# Substitutions in a minibinder against a ribonuclease P protein

The starting design is a 69-residue minibinder that lays its third helix against the ribonuclease P protein component from Nitrosomonadaceae.

Target sequence: MRSFTIRFPKTHRLRKAEEFSSVIRFRCSASSEFLQIFAKPNNLSHSRLGVVVAGKIERLAVNRNRVKRLLREVFRARQGDLAGLDIVVRLRNRLSHSNSLNIAGEAERLMVQLQRCRG

Starting binder sequence: MDELWDALAKTIDAETLAEARRIVLREARRRGVRLSEQEADNMAFGLYLIAGQRRNGKNFTGDDADADQ

The predicted pose of the binder on its target:
């Protein structure tokens, strides 16, 4: 529950391609118009997060970084609910300004679905 | 499917997601493995990330390119 403005520490991030692939291979995911989220149990007391924004979806690096920060903040706010899961978040479609306002609700609905990935 | 994934992970060399998807579908056809659209997309995505890290070494281009932030 204790959510604050702390950035994701390195121990809470997925960093290697093998880690991302391992979560994707687990084959537990949920999708919405803008997000695809994969999850896999990790046997830790916290979650780990990887965010992917493809250049095809957001061509400018500044926009990719903005979206990644937005998504990390959304998931950080719910980190207690995600403890024990490694999570990969993929942006499926370009976000408009107005759709950015709704992305947290979309993510929260998917997080509920991802609880089934715990086994 | 796990055998297909394992085989491709060792050798896949794709510069784009579309290329990765073509390689996945070609190898699935060769092995007689049927993949749904979602399965093919997910496999291509995961293998594309692996191929990208192999090409770039320490400079992972997915999330990691911006993780130093």
């Amino acid at each position: 529950m204790r959510s604050f403005t702390i950035r994701f520490p390195k121990t809470h991030r997925l960093r290697k391609a093998e880690e991302f692939s391992s979560v994707i291979r687990f084959r537990c995911s949920a999708s919405s118009e803008f997000l695809q989220i994969f999850a896999k149990p990790n046997n830790l007391s916290h979650s780990r997060l990887g965010v992917v924004v493809a250049g095809k979806i957001e061509r400018l690096a500044v926009n990719r970084n903005r979206v990644k920060r937005l998504l990390r903040e959304v998931f950080r706010a719910r980190q207690g609910d995600l403890a024990g899961l490694d999570i990969v978040v993929r942006l499926r479609n370009r976000l408009s300004h107005s759709n950015s306002l709704n992305i947290a609700g979309e993510a929260e609905r998917l997080m509920v679905q991802l609880q089934r990935c715990r086994g | 499917m796990d055998e297909l994934w394992d085989a491709l992970a060792k050798t896949i060399d794709a510069e784009t997601l579309a290329e990765a998807r073509r390689i996945v579908l070609r190898e699935a056809r060769r092995r007689g493995v049927r993949l749904s659209e979602q399965e093919a997309d997910n496999m291509a995505f995961g293998l594309y990330l692996i191929a990208g890290q192999r090409r770039n070494g320490k400079n992972f281009t997915g999330d990691d390119a911006d993780a130093d932030q």

Target residues are always labeled as such, and all others belong to the binder. On helix 3, F45, L49 and I50 cover a largely nonpolar surface that includes target A17, F20, I24, F38 and V52. W5 on helix 1 lies against target S21 and R25, while acidic side chains pair with target R25, R27, K68 and R72.

All structures and binding effects here are model predictions, and experiments might show otherwise. Each variant is made from and compared with the parent sequence, the best design up to that point.

## Variant 1

L17->Y, L49->M, Q53->N and D66->N alter residues that respectively graze target R90, rest on target F20, hydrogen bond to the target A17 backbone and pair with target K68. The variant ranks worse and is dropped. With no reliable pose, the shortened amide and the lost charge are only possible causes.

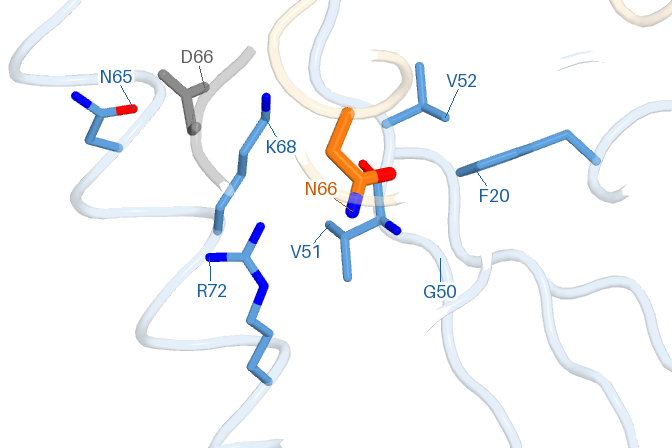
D66->N, overlaid on the parent's pose near target K68 and R72, with the old side chain gray, the new one orange and target residues blue. Throughout, dashed lines are the polar contacts of just the one model drawn; only those that persist from model to model count as bonds in the text.

## Variant 2

W5->Y and Q53->F change contacts with target S21, R25, K16 and A17, while D63->E and D66->E lengthen the partners of target R72 and K68. The combination is predicted to be deleterious and is not kept. In a shifted pose, Y5 retains the tryptophan's contacts, F53 lies along target R15, K16, A17 and F20, and L49 reaches target V52. Neither glutamate holds a steady contact, so losing their salt bridges and the Q53 hydrogen bond may outweigh the added packing.

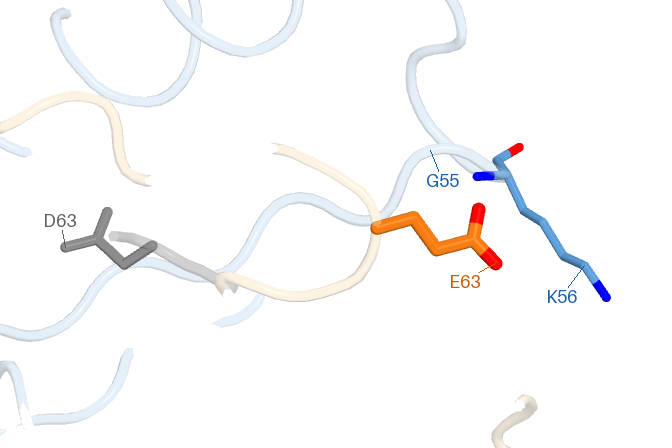
D63->E near target G55 and K56, with the parent binder overlaid on the new pose.

## Variant 3

D2->E, F45->Q, G62->K and A67->Q are made together. D2 pairs with target R25, F45 nestles among target I24, F38, V52 and R90, the G62 backbone hydrogen bonds to target K68, and A67 has no stable partner. The calculation strongly disfavors the variant and cannot place it reliably. A polar amide may be a poor match for the mostly nonpolar site around position 45.

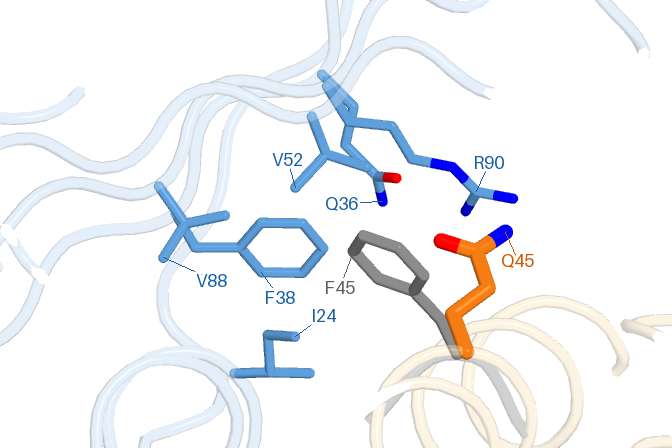
F45->Q, overlaid on the parent's pose among target I24, F38, V52 and R90.

## Variant 4

L49->R alone replaces the helix 3 leucine that rests on target F20. Predicted affinity is much lower, and no dependable pose emerges. Arginine probably suffers from burying a charge against an aromatic ring, on a target already rich in positive residues.

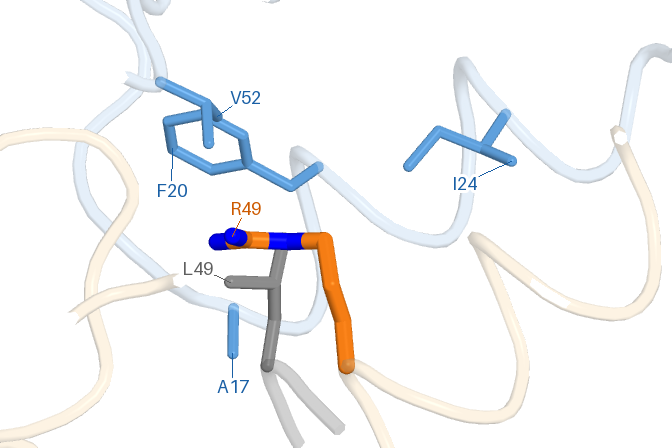
L49->R beside target A17, F20, I24 and V52.

## Variant 5

D41->Q and G46->I alter helix 3 residues in light contact with target R90 and with target S21 and I24, respectively. Q53->F and D66->P replace partners of target A17 and K68. The result is a far poorer predicted binder, of uncertain orientation. Isoleucine may not fit where glycine lets the helix approach closely, though the loss of two acids could also matter.

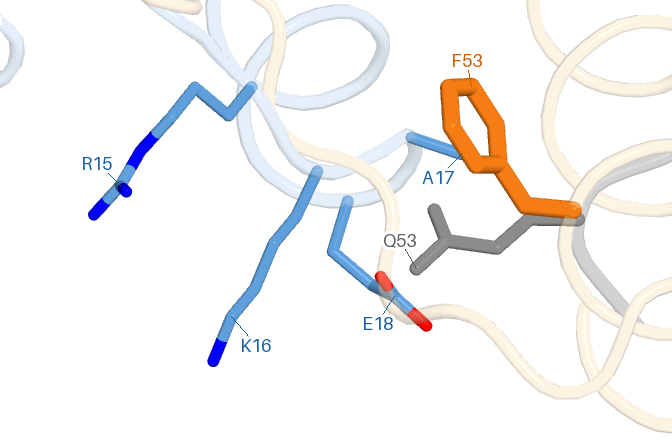
Q53->F, overlaid on the parent's pose beside target R15, K16, A17 and E18.

## Variant 6

F45->H changes the ring against target I24 and F38, Q53->L the amide bonded to target A17, D64->Q an unengaged loop residue, and D66->E the partner of target K68. This set ranks far worse and yields no trustworthy pose. Histidine brings polarity to a nonpolar site and leucine cannot make the glutamine's hydrogen bond, and either may contribute.

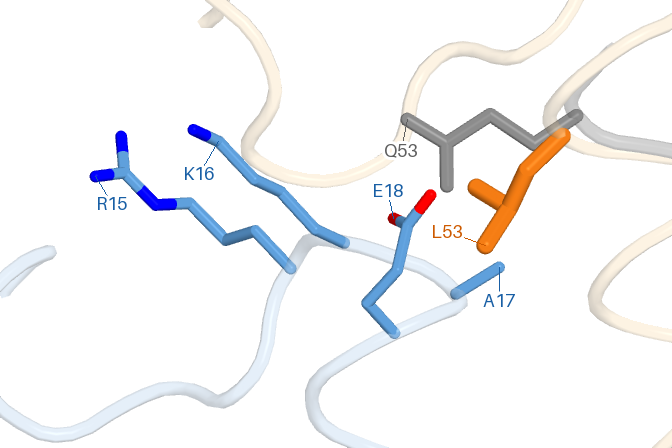
Q53->L, overlaid on the parent's pose near target K16 and A17.

## Variant 7

F45->V and L49->K replace side chains covering target F20, I24 and F38. They come with D66->F, at the salt bridge to target K68, and Q69->G, at the free C terminus. The substitutions are predicted to be strongly deleterious, and the pose is unresolved. Lysine at 49 plausibly meets the same difficulty as arginine, although its effect is not isolated.

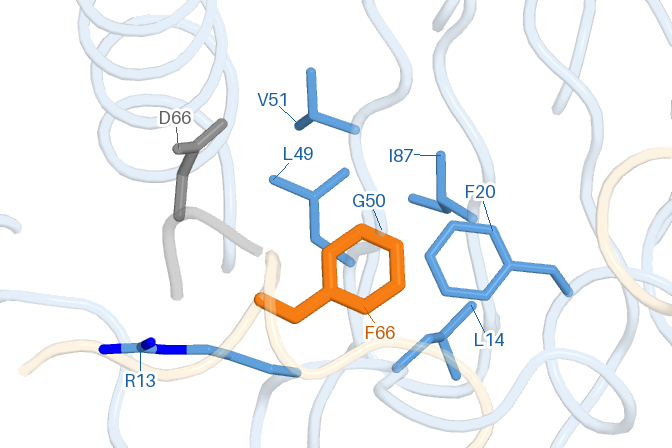
D66->F, overlaid on the parent's pose near target R13, L14, F20 and V51.

## Variant 8

W5->E removes the indole lying against target S21 and R25, Q53->F replaces the hydrogen bond partner of target A17, and D64->Q changes a residue without steady contacts. Computed affinity is far lower, with no settled placement. Glutamate could in principle pair with target R25, but may be a poor substitute for a broad ring against that side chain.

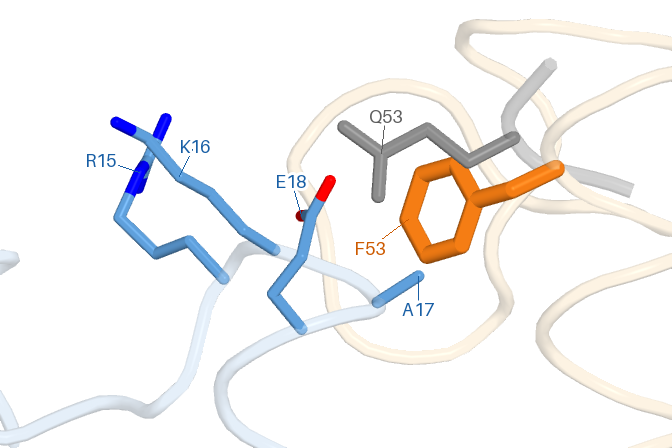
Q53->F next to target R15, K16, A17 and E18.

## Variant 9

W5->V shrinks the residue on target S21 and R25, E39->L removes the acid paired with target R27, and A67->R adds charge at a noncontacting loop position. The variant is strongly disfavored by the calculation, so the starting design remains the parent sequence. No reliable pose is available, but reduced packing and a less negative binder may both suit this basic surface poorly.

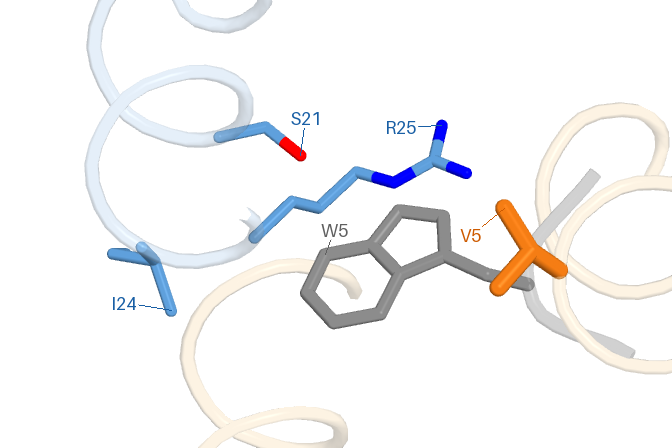
W5->V, overlaid on the parent's pose beside target S21, I24 and R25.

## Variant 10

N42->D changes a helix 3 amide that hydrogen bonds to target Q36 and leans on target F38. The substitution is predicted to be beneficial and enters the parent sequence. D42 keeps both contacts, so they do not explain the gain. A negative charge added near target R27, with little change in shape, is a possible reason.

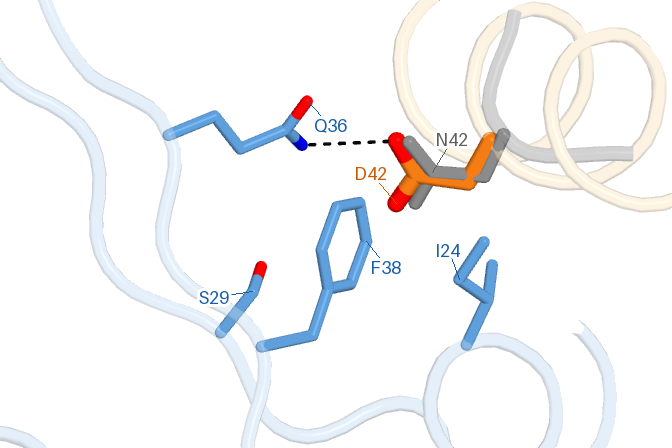
N42->D among target I24, S29, Q36 and F38.

## Variant 11

Q38->S, L49->Q and Q53->F alter helix 3 where it brushes target Q36, covers target F20 and bonds to target A17, while D63->E extends the partner of target R72. The variant ranks far worse than the new parent sequence and has no clear pose. A polar residue at 49 is again a plausible liability, among several.

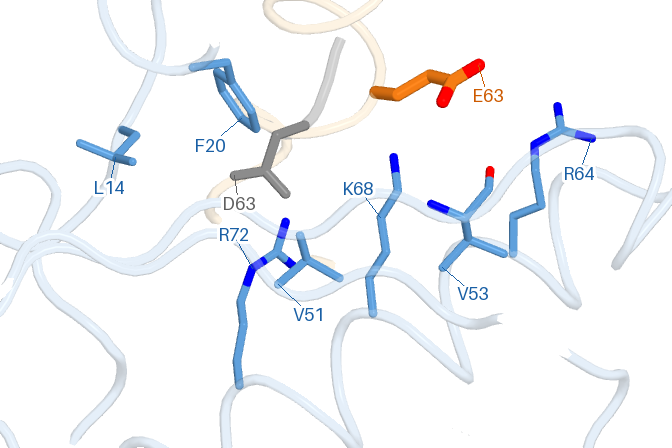
D63->E in the vicinity of target R64, K68 and R72.

## Variant 12

F45->W enlarges the ring among target I24, F38, V52 and R90, Q53->H changes the contact with target A17, and D64->E lengthens an unpaired acid. Predicted affinity falls sharply. The complex is not modeled with confidence, but the indole may be too bulky for the site.

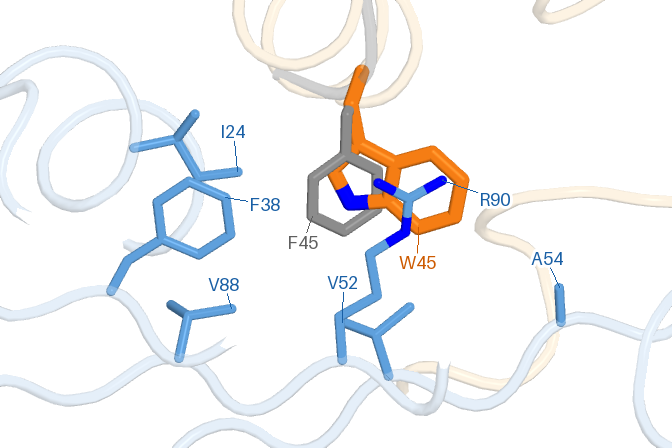
F45->W surrounded by target I24, F38, V52 and R90.

## Variant 13

L17->Y and G46->K enlarge residues that skim target R90 and target S21 and I24, respectively, and D63->M removes the acid facing target R72. This is a much poorer predicted binder, with an undetermined pose. As in variant 5, crowding at position 46 may contribute, and methionine cannot form the salt bridge.

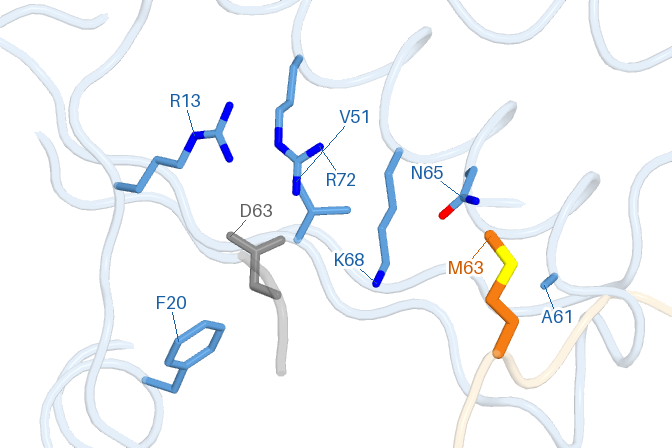
D63->M, overlaid on the parent's pose near target R13, K68 and R72.

## Variant 14

W5->F alone replaces an indole that, in the current parent sequence, hydrogen bonds to target S21 and touches target I24 and R25. It is predicted to be strongly deleterious. F5 retains only the contact with target R25. A smaller ring with no polar group appears to suit this site poorly, although the lost contacts may not be the whole explanation.

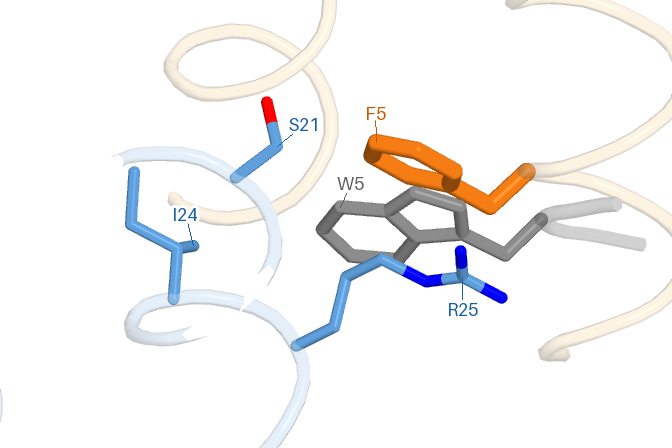
W5->F alongside target S21, I24 and R25.

## Variant 15

F45->Y adds a hydroxyl to the ring enclosed by target I24, F38, V52 and R90. The calculation strongly disfavors it, leaving the parent sequence unchanged. No credible pose results, which suggests that the hydroxyl lacks either room or a hydrogen bond partner.

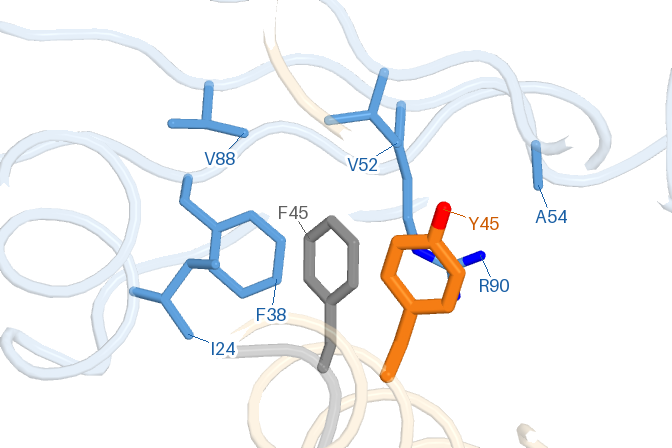
F45->Y amid target I24, F38, V52, V88 and R90.

## Variant 16

A9->K and D68->A change residues with no steady partner, Q38->D one that grazes target Q36, and F45->L the ring on target I24, F38, V52 and R90. The variant ranks better, and all four substitutions enter the parent sequence.

K9 forms a salt bridge with target E18, D38 lightly contacts target R27, and A68 stays unengaged. L45 keeps the ring's contacts except target V52, which L49 now reaches, and D42 gains target I24 and a salt bridge with target R27. Meanwhile M1 leaves target R27, and W5 loses target I24 and its hydrogen bond to target S21, so those contacts appear dispensable here. The new charge pairs may explain the gain, but no substitution is isolated.

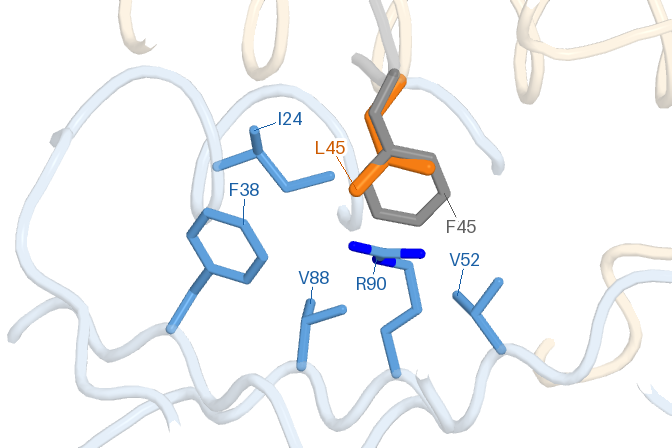
F45->L among target I24, F38, V52 and R90.

## Variant 17

L17->E places an acid on helix 2, where leucine only just reaches target R90. The substitution is predicted to be neutral and is not adopted. E17 forms a salt bridge with target R90, while D42 loses contact with target F38. That loss, or the cost of desolvating the charges, may offset the new pair.

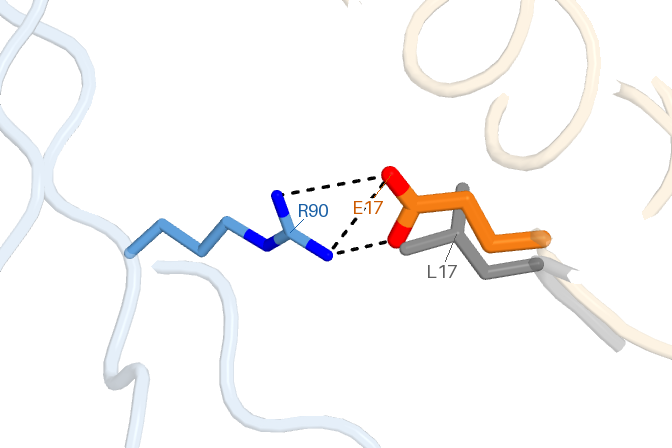
L17->E facing target R90.

## Variant 18

W5->Y changes the ring on target S21 and R25, and E39->Q the acid resting on target R27. K9->A and D42->N revert the residues paired with target E18 and R27. Predicted affinity is lower, and the parent sequence stands. Y5 hydrogen bonds to target S21 and Q39 still touches target R27, but A9 has no partner and N42 keeps only target I24. The lost salt bridges are a likely cause, consistent with variant 10.

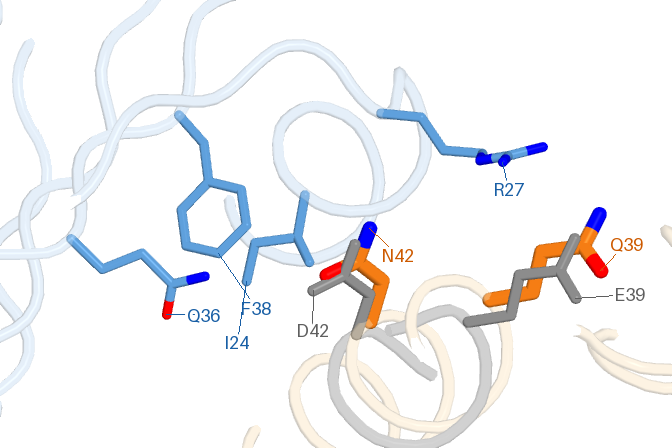
D42->N and E39->Q near target I24, R27, Q36 and F38.

## Variant 19

W5->Y, L17->E and L45->F alter residues that respectively lie on target S21 and R25, graze target R90, and contact target I24, F38 and R90. The combination is favored by the calculation and is kept. Y5 hydrogen bonds to target S21 while staying on target R25, E17 pairs with target R90, and F45 regains target V52. I50 adds target E18, and D42 loses target F38. Since L17->E alone is predicted to be neutral, the aromatic residues may supply the gain, though their shares cannot be separated.

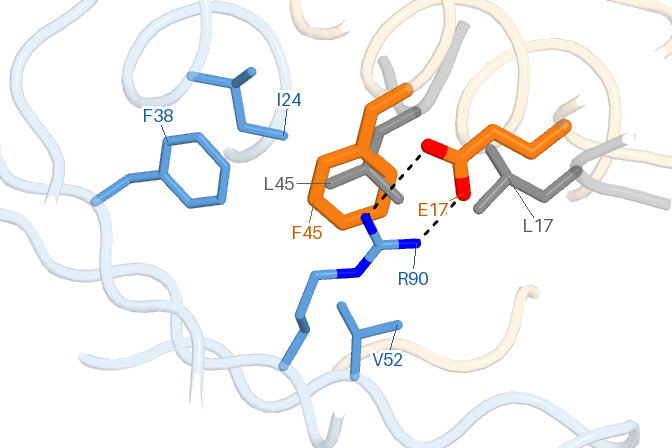
L45->F and L17->E with target I24, F38, V52 and R90.

## The final design and what the target favors

Variant 19 is the best design overall and a far better predicted binder than the start, with a confidently modeled interface. It carries W5->Y, A9->K, L17->E, Q38->D, N42->D and D68->A.

Final binder sequence: MDELYDALKKTIDAETEAEARRIVLREARRRGVRLSEDEADDMAFGLYLIAGQRRNGKNFTGDDADAAQ

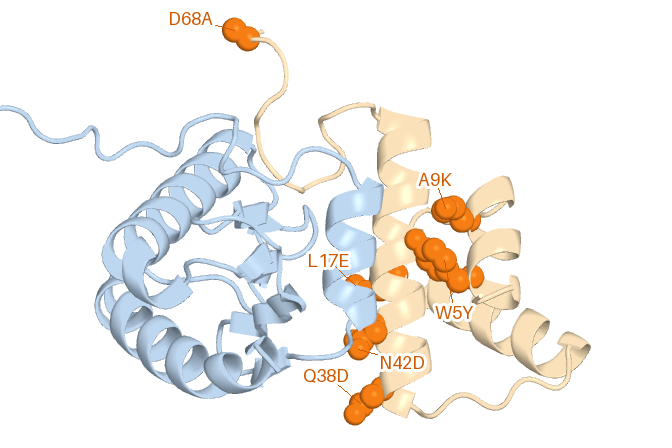
The final complex, with the target pale blue, the binder pale orange and side chains that differ from the start as orange spheres.

The predictions favor a nonpolar center on helix 3. Position 45 suits phenylalanine against target I24, F38, V52 and R90, with leucine tolerated in one combination. L49 covers target F20 and V52, and I50 and the loop residue F60 meet target A17. Q53 hydrogen bonds to that residue's backbone; every variant replacing it ranks worse, though none isolates it. Position 5 appears to prefer an aromatic ring that can donate a hydrogen bond, tryptophan or tyrosine, beside target S21 and R25.

Around this center, the predictions favor complementary charge: D2 at target R25, E39 and D42 near target R27, D63 at target R13 and R72, D64 at target R72, and K9 at target E18. Only D42 shows a predicted benefit in isolation, and E17 at target R90 illustrates that a new salt bridge need not help by itself.

The calculations argue most directly against arginine at 49, tyrosine at 45 and phenylalanine at 5. Less certainly, because the evidence comes from combined substitutions, they disfavor other polar residues at 45 or 49, tryptophan or valine at 45, bulky replacements for G46, and changes to the loop aspartates D63 and D66.